The target is a phosphopantetheine-binding protein from Actinomycetes.

Target sequence: MRDSSPADTRSHVRNEVAELLGIAAVEIDDDDDLLDHGLDSIRLMMLADRWRADGGPDAMALMADRRISAWADLLR

Starting nanobody, numbered sequentially rather than by an antibody scheme: QVQLVESGGGLVQAGGSLRLSCAASGSSLSLYVVGWYRQAPGKQRDFLAVIATDGSTIYADSVKGRFTISRDNAKNTAYLQMNSLKVEDTAVYYCAAQTRSDAQRVYWGQGTQVTVSS

Co-folded model of the target and the binder:
């Protein structure tokens, strides 16, 4: 099963980020800096905590490159 | 690569303060996101704080309001100011650095012991 393709992971990340920020997924480009969309400490730590439980990136990795495309690469 | 050396740890009474330093060599720290972590015996390493290249910061809830991360790129050094220390802050403290261009590689210091006595 090829259900963890880069496109599938990117869509998942986009949807989680959009939901957390309270905006439509179509409003975010994959290479936008998420701080420009209102990402803050509270929301970033919520994502990091969710993803860390499954071995995903922590807050430092997320802050190193704050783009959906970069985060999707970390989650594959 | 960058090499990181922590300093400033030691024994302090609860309620006290310490400032940890993370001195970098081999590369300019200005290219890196810098984080602080700690690990108590038998526990997982915990994230504490991160400062990005643009100065943006994120803190774990457990230290927010008590700890302050900062950087001085001219001295190639990052800092963690720890105030209102508690016994549960006892741990080995590590700094770490990561660049945008190599998201899979994190550089770690050797750690510095902080012991908070009641």
């Amino acid at each position: 099963m090829r259900d963890s393709s880069p496109a599938d992971t990117r869509s998942h990340v986009r949807n989680e980020v959009a939901e957390l920020l309270g905006i439509a997924a179509v409003e975010i480009d994959d290479d936008d800096d998420l701080l420009d969309h209102g990402l803050d400490s509270i929301r970033l730590m919520m994502l990091a905590d969710r993803w860390r439980a499954d071995g995903g990136p922590d807050a430092m990795a997320l802050m190193a490159d704050r783009r959906i495309s970069a985060w999707a690469d970390l989650l594959r | 690569q960058v090499q990181l050396v922590e300093s400033g740890g030691g024994l302090v009474q609860a309620g006290g303060s310490l400032r940890l330093s993370c001195a970098a060599s081999g590369s300019s720290l200005s290219l890196y996101v810098v984080g602080w972590y700690r690990q108590a015996p038998g526990k997982q390493r915990d994230f504490l704080a991160v400062i990005a290249t643009d100065g943006s910061t994120i803190y774990a809830d457990s230290v927010k309001g008590r700890f302050t991360i900062s950087r001085d790129n001219a001295k190639n050094t990052a800092y963690l100011q720890m105030n209102s220390l508690k016994v549960e802050d006892t741990a080995v403290y590590y700094c770490a650095a990561q660049t945008r261009s190599d998201a899979q590689r994190v550089y770690w210091g050797q750690g510095t012991q902080v012991t908070v006595s009641s």

All structures and binding outcomes here are computed predictions, not measurements.

## Step 1: Three changes in CDR2

The thing to know about asparagine in place of Val50, leucine in place of Asp54 and alanine in place of Ser56 is that together they greatly weaken the predicted interaction. In the starting design, our first reference, Val50 rests against the target's Met60 and Met63, and Asp54 forms a salt bridge with its Arg66. The variant cannot be placed reliably on the target. Putting a polar group against methionines and removing a charge pair are both plausible causes.

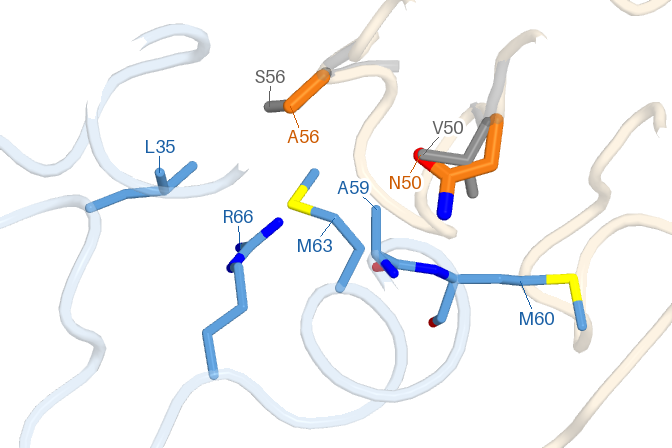
Asparagine at binder position 50 and alanine at 56, overlaid on the earlier pose near target Leu35, Met60, Met63 and Arg66, with old side chains gray, new ones orange and target residues blue. Only one of the repeated predictions is pictured each time, with dashes for its possible hydrogen bonds; a bond that most other predictions lack is treated as absent in the text.

## Step 2: Position 56

With only alanine in place of Ser56, predicted binding surpasses that of the reference. Either residue just grazes the target's Leu35, Met63 and Arg66, but the backbone of binder Tyr59 now hydrogen-bonds to target Ser41. Alanine may suit this partly greasy spot better than a hydroxyl does. This variant becomes the reference, and the loss in step 1 points to the other two changes.

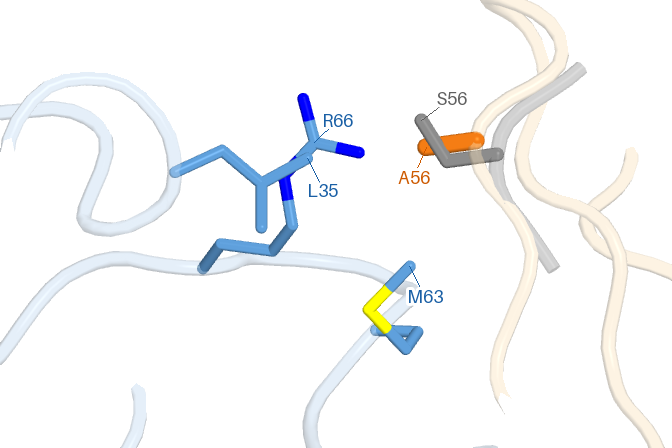
Alanine in place of binder Ser56, beside target Leu35, Met63 and Arg66.

## Step 3: Position 54

Computed affinity with histidine in place of Asp54 stands far below that of the reference, and no dependable pose emerges. The aspartate lies near a like charge, target Asp33, but pairs with Arg66. That salt bridge seems to outweigh the repulsion, and a largely neutral histidine cannot reproduce it.

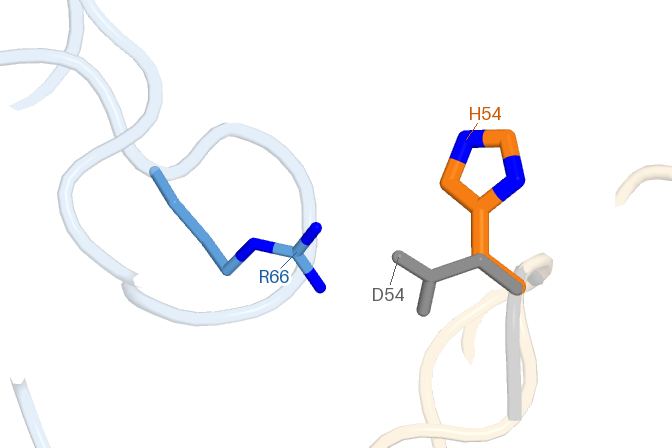
Histidine in place of binder Asp54, overlaid on the earlier pose near target Arg66.

## Step 4: Positions 98 and 104

Two CDR3 changes, alanine in place of Gln98 and tyrosine in place of Gln104, sharply weaken modelled binding. Position 98 still touches target Met60, and the tyrosine covers Ala61, Ala64 and Leu74, where glutamine only brushed Leu74. Elsewhere, binder Ile58 picks up contacts, but Tyr37 loses its hydrogen bond to target Asp58, Phe47 leaves Ala59, and Val50 leaves Met60. The gains apparently cannot pay for this loosening of the center.

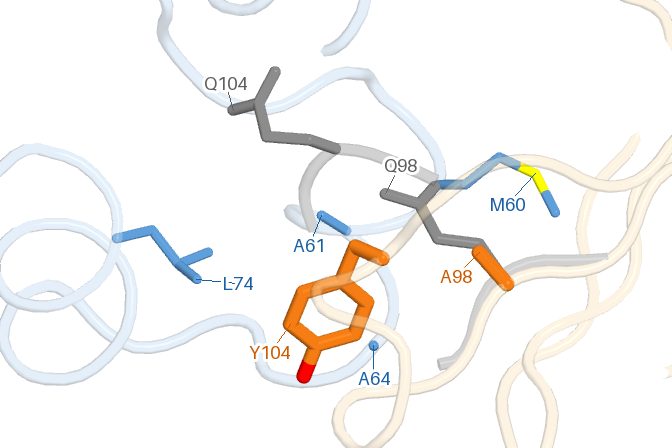
Tyrosine at binder position 104 and alanine at 98 near target Met60, Ala61, Ala64 and Leu74, with the old binder overlaid on the new pose.

## Step 5: Position 50

For glycine in place of Val50, the prediction is unfavorable. Valine fits against the target's Met60 and Met63, while glycine keeps only a faint touch on Met63. Binder Val33 now reaches Met63, but the hydrogen bond from Tyr59 to target Ser41 disappears. Removing the side chain probably leaves a hydrophobic space unfilled.

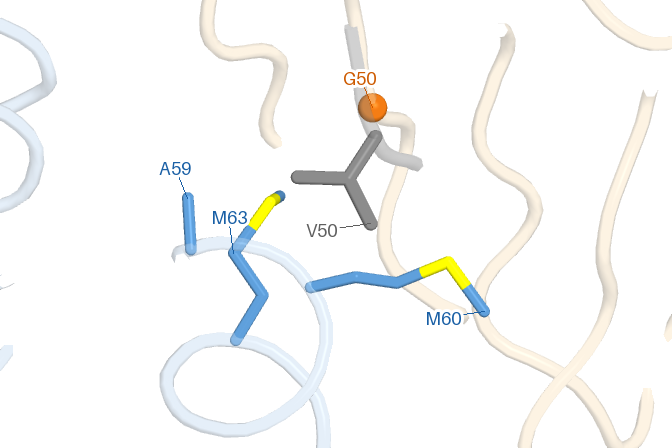
Glycine in place of binder Val50, near target Ala59, Met60 and Met63.

## Step 6: Positions 56 and 104

If the binder takes isoleucine in place of Ala56 and tyrosine in place of Gln104, binding is expected to stay about flat. Isoleucine makes fuller contact with target Leu35 and Met63, and tyrosine lies against Leu74 while hydrogen-bonding to the backbone of Asp73. The bond from binder Tyr59 to target Ser41 is lost, perhaps cancelling those gains. The reference is unchanged.

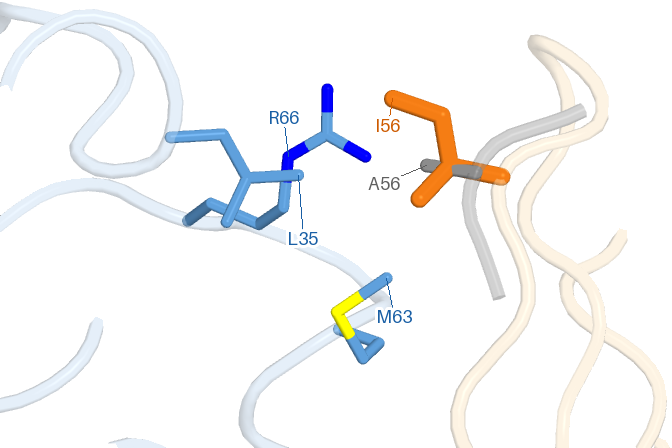
Isoleucine in place of binder Ala56, beside target Leu35, Met63 and Arg66.

## Step 7: Positions 58, 104 and 106

Taken together, valine in place of Ile58, tyrosine in place of Gln104 and proline in place of Val106 strengthen the predicted interaction. Valine, one carbon smaller, keeps isoleucine's contacts with target Ser41, Leu44, Met45 and Met63. The tyrosine ring settles against Pro57 and Leu74, while proline gives up the hold Val106 had on Met60. The credit cannot be divided, and all three changes enter the new reference.

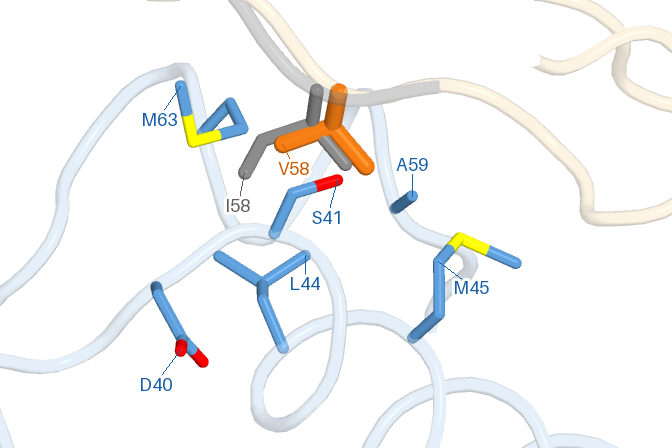
Valine in place of binder Ile58, among target Ser41, Leu44, Met45 and Met63.

## Step 8: Positions 56 and 98

With isoleucine in place of Ala56 and alanine in place of Gln98, computed binding exceeds that of the reference. Isoleucine again meets target Leu35 and Met63. Position 98 trades its contact with Ala64 for a light touch on Met60, while binder Phe47 and Tyr104 close in on Met60, and Tyr37 on target Asp58. A shorter residue at 98 may make room for the tyrosine, but that pairing fared badly in step 4, so the surrounding residues seem to matter. Both changes carry forward into the reference.

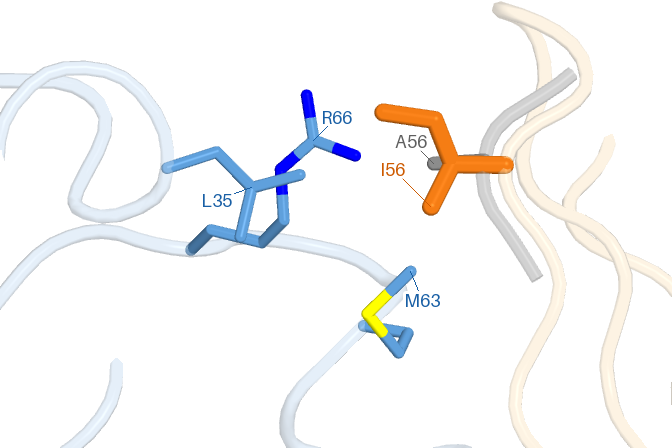
Isoleucine in place of binder Ala56, next to target Leu35, Met63 and Arg66.

## Step 9: Positions 50, 58 and 59

With phenylalanine in place of Val50, glutamine in place of Val58 and aspartate in place of Tyr59, predicted affinity falls well below that of the reference. Phenylalanine extends to target Leu44, Met45 and Ala59. Glutamine leaves Leu44 and Met45, and both it and the new aspartate hydrogen-bond to Ser41. But the binder shifts, pulling Tyr37 off target Asp58 and Phe47 off Ala59. Larger side chains at 50 and 58 may be levering the framework away.

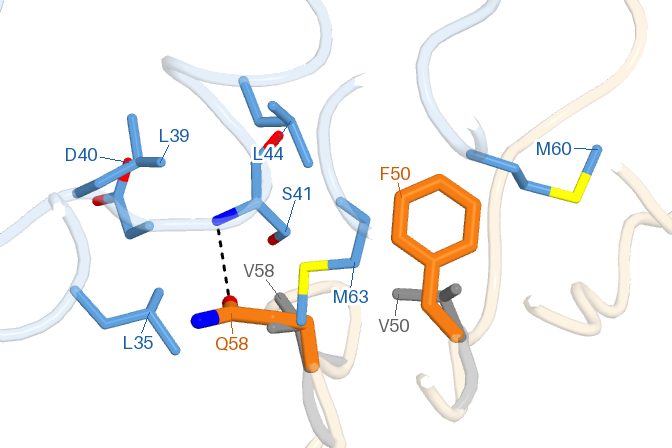
Glutamine at binder position 58 and phenylalanine at 50 near target Ser41, Leu44, Met60 and Met63, with the old binder overlaid on the new pose.

## Step 10: Positions 57 to 59

A run of CDR2 changes, leucine in place of Thr57, tyrosine in place of Val58 and phenylalanine in place of Tyr59, greatly weakens modelled binding. The tyrosine at 58 touches target Met45 and Ala59 but gives up Ser41, Leu44 and Met63. Its neighbors lose their light contacts, and binder Phe47 leaves Met45. The ring is probably too big for valine's niche, although it is not tested alone.

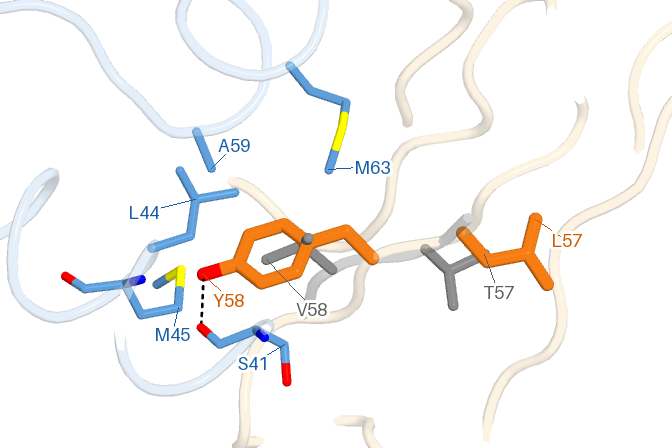
Tyrosine at binder position 58 and leucine at 57, near target Ser41, Leu44, Met45 and Met63.

## Step 11: Position 103

Valine in place of Ala103 is predicted to be unfavorable. Alanine has no lasting contact, whereas valine reaches target Ala61, Ala64 and Leu74, a surface binder Tyr104 already covers. The tyrosine gains a hydrogen bond to the Asp73 backbone but leaves Met60 and Ala61, and binder Phe47 also loses Met60. In this pose, the two CDR3 neighbors seem to compete for one patch.

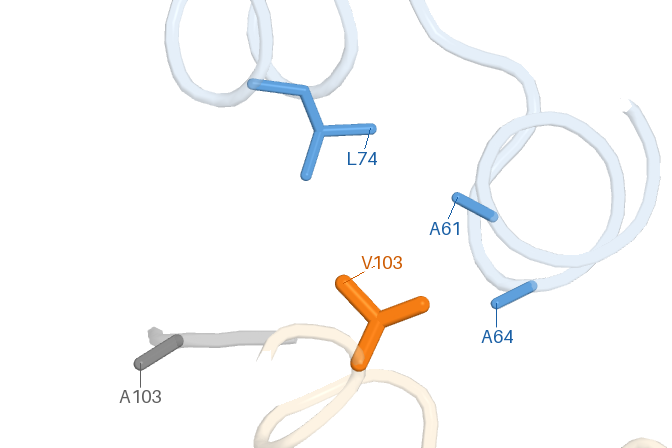
Valine in place of binder Ala103 near target Ala61, Ala64 and Leu74, with the old binder overlaid on the new pose.

## Step 12: Position 31

If isoleucine goes in place of Leu31 in CDR1, expected binding stays roughly level. Neither side chain makes sustained contact with the target, so exchanging these similar residues has little to act on. The reference keeps its leucine.

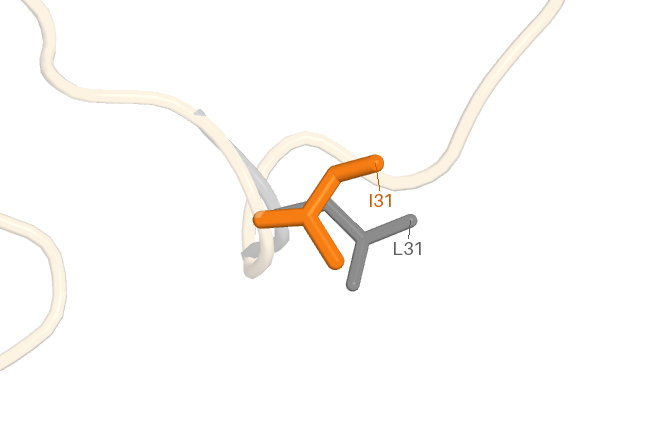
Isoleucine in place of binder Leu31, with no target residue close enough to draw.

## Step 13: Position 99

The main point about arginine in place of Thr99 is that it weakens the predicted interaction severely. Neither residue engages the target directly, so the effect probably runs through the shape of CDR3. Binder Tyr104 leaves target Met60 and Ala61 to hydrogen-bond with Asp65, while binder Arg100 no longer lies snugly against that aspartate.

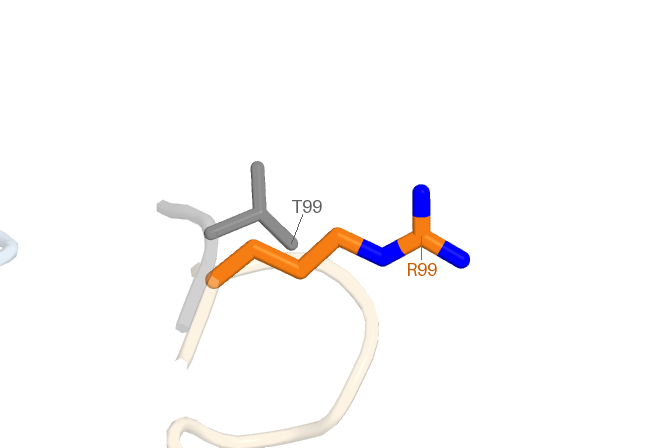
Arginine in place of binder Thr99, with no target residue within drawing range.

## Step 14: Positions 58 and 104

With phenylalanine in place of both Val58 and Tyr104, computed binding trails the reference by a wide margin. The ring at 58 spreads onto target Leu35, Leu39 and Asp40 but loses Met45. The ring at 104 keeps Leu74 but moves from Met60, Ala61 and Ala64 toward Gly56 and Pro57. Binder Ala103 and Pro106 partly fill in, yet Phe47 loses Met60. Either change could be responsible.

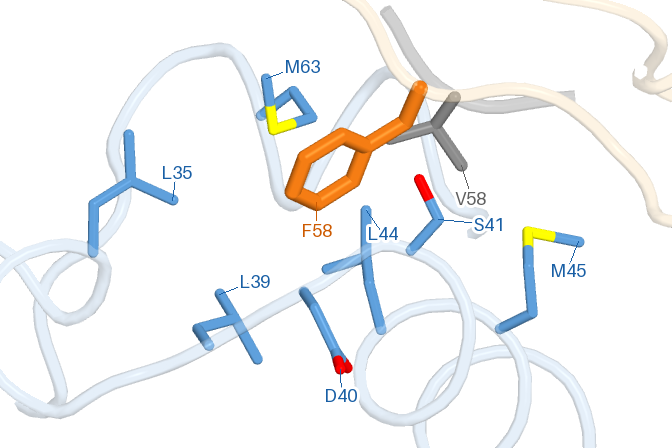
Phenylalanine in place of binder Val58, among target Leu35, Leu39, Asp40, Ser41, Leu44, Met45 and Met63.

## Step 15: Position 50

Modelled affinity with arginine in place of Val50 sits far below that of the reference, and the binder finds no convincing placement. A long, charged side chain is presumably hard to bury where valine meets target Met60 and Met63. With the glycine result, this suggests a site that needs a compact hydrophobe.

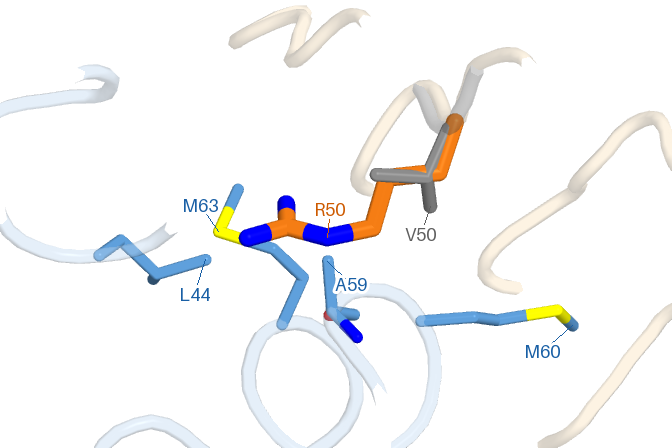
Arginine in place of binder Val50, overlaid on the earlier pose near target Leu44, Ala59, Met60 and Met63.

## Step 16: Positions 99 and 103

Combined in CDR3, arginine in place of Thr99 and valine in place of Ala103 leave predicted binding about as it is. Neither holds a contact with the target, binder Tyr104 keeps its partners, and Arg100 gains a contact with target Arg67. Each change is harmful alone, and the contacts do not explain why the pair avoids displacing the tyrosine. The reference stays.

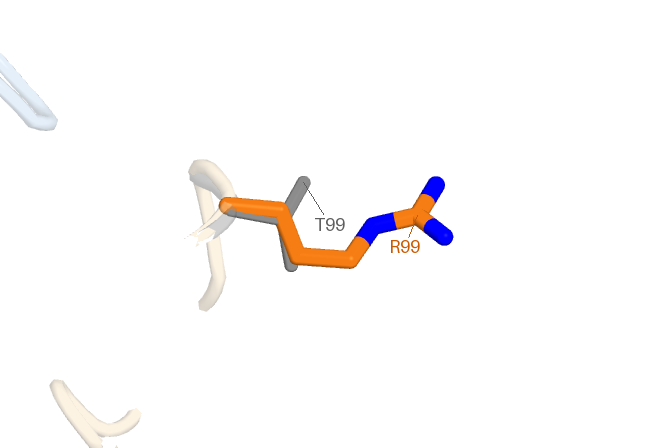
Arginine in place of binder Thr99, with no target residue near enough to show.

## Step 17: Positions 35 and 104

For threonine in place of Gly35, in CDR1, with methionine in place of Tyr104, the computed effect is unfavorable. Threonine presses on target Met60, which glycine only skimmed. Methionine keeps Leu74 and reaches Pro57 but leaves Met60, Ala61 and Ala64. Binder Ala103 and Pro106 move in, while Phe47 and Val50 lose Met60 and Tyr37 eases away from target Asp58. Crowding at 35, loss of the ring, or both could be the cause.

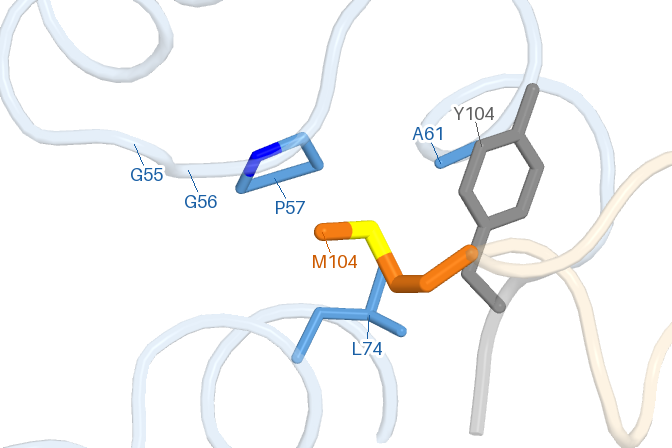
Methionine in place of binder Tyr104 near target Pro57, Ala61 and Leu74, with the old binder overlaid on the new pose.

## The resulting design

The best design is the reference from step 8, carrying Ile56, Val58, Ala98, Tyr104 and Pro106. It is predicted to bind far better than the starting nanobody, with a confidently modelled interface.

Final sequence: QVQLVESGGGLVQAGGSLRLSCAASGSSLSLYVVGWYRQAPGKQRDFLAVIATDGITVYADSVKGRFTISRDNAKNTAYLQMNSLKVEDTAVYYCAAATRSDAYRPYWGQGTQVTVSS

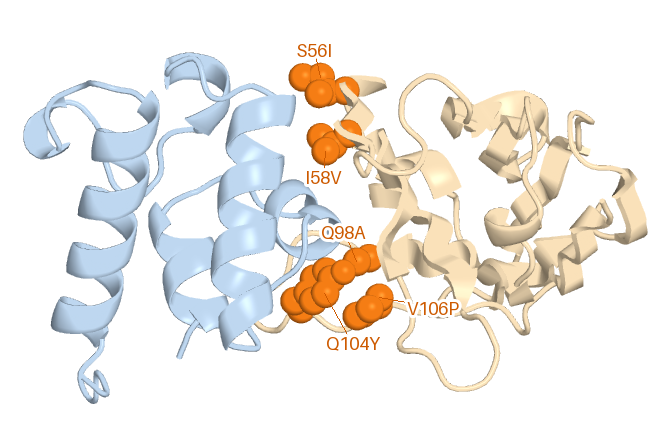
The whole final complex, with the target pale blue, the binder pale orange and side chains that differ from the start as orange spheres.

## What the target wants

The predictions favor a close hydrophobic fit around the target's helical Met60 and Met63. Binder Tyr37, Phe47, Val50, Ala96 and Tyr104 surround Met60, while Val50, Ile56 and Val58 meet Met63. Positions 50 and 58 do best with compact, branched hydrophobes, and 56 accommodates alanine or isoleucine. Tyrosine at 104, in the company of Val58, Ala98 and Pro106, covers target Ala61, Ala64 and Leu74.

Around this core, the favored designs keep polar anchors: binder Asp54 with target Arg66, binder Arg100 with target Asp65, and binder Tyr37 with target Asp58.

The predictions argue against emptying or charging position 50, giving up the acid at 54, and introducing Arg99 or Val103 singly. Aromatic or polar residues at 58 and replacements for Tyr104 also look poor, though they appear only alongside other changes. Above all, new contacts tend not to pay when they pull Tyr37, Phe47 or Val50 off the target.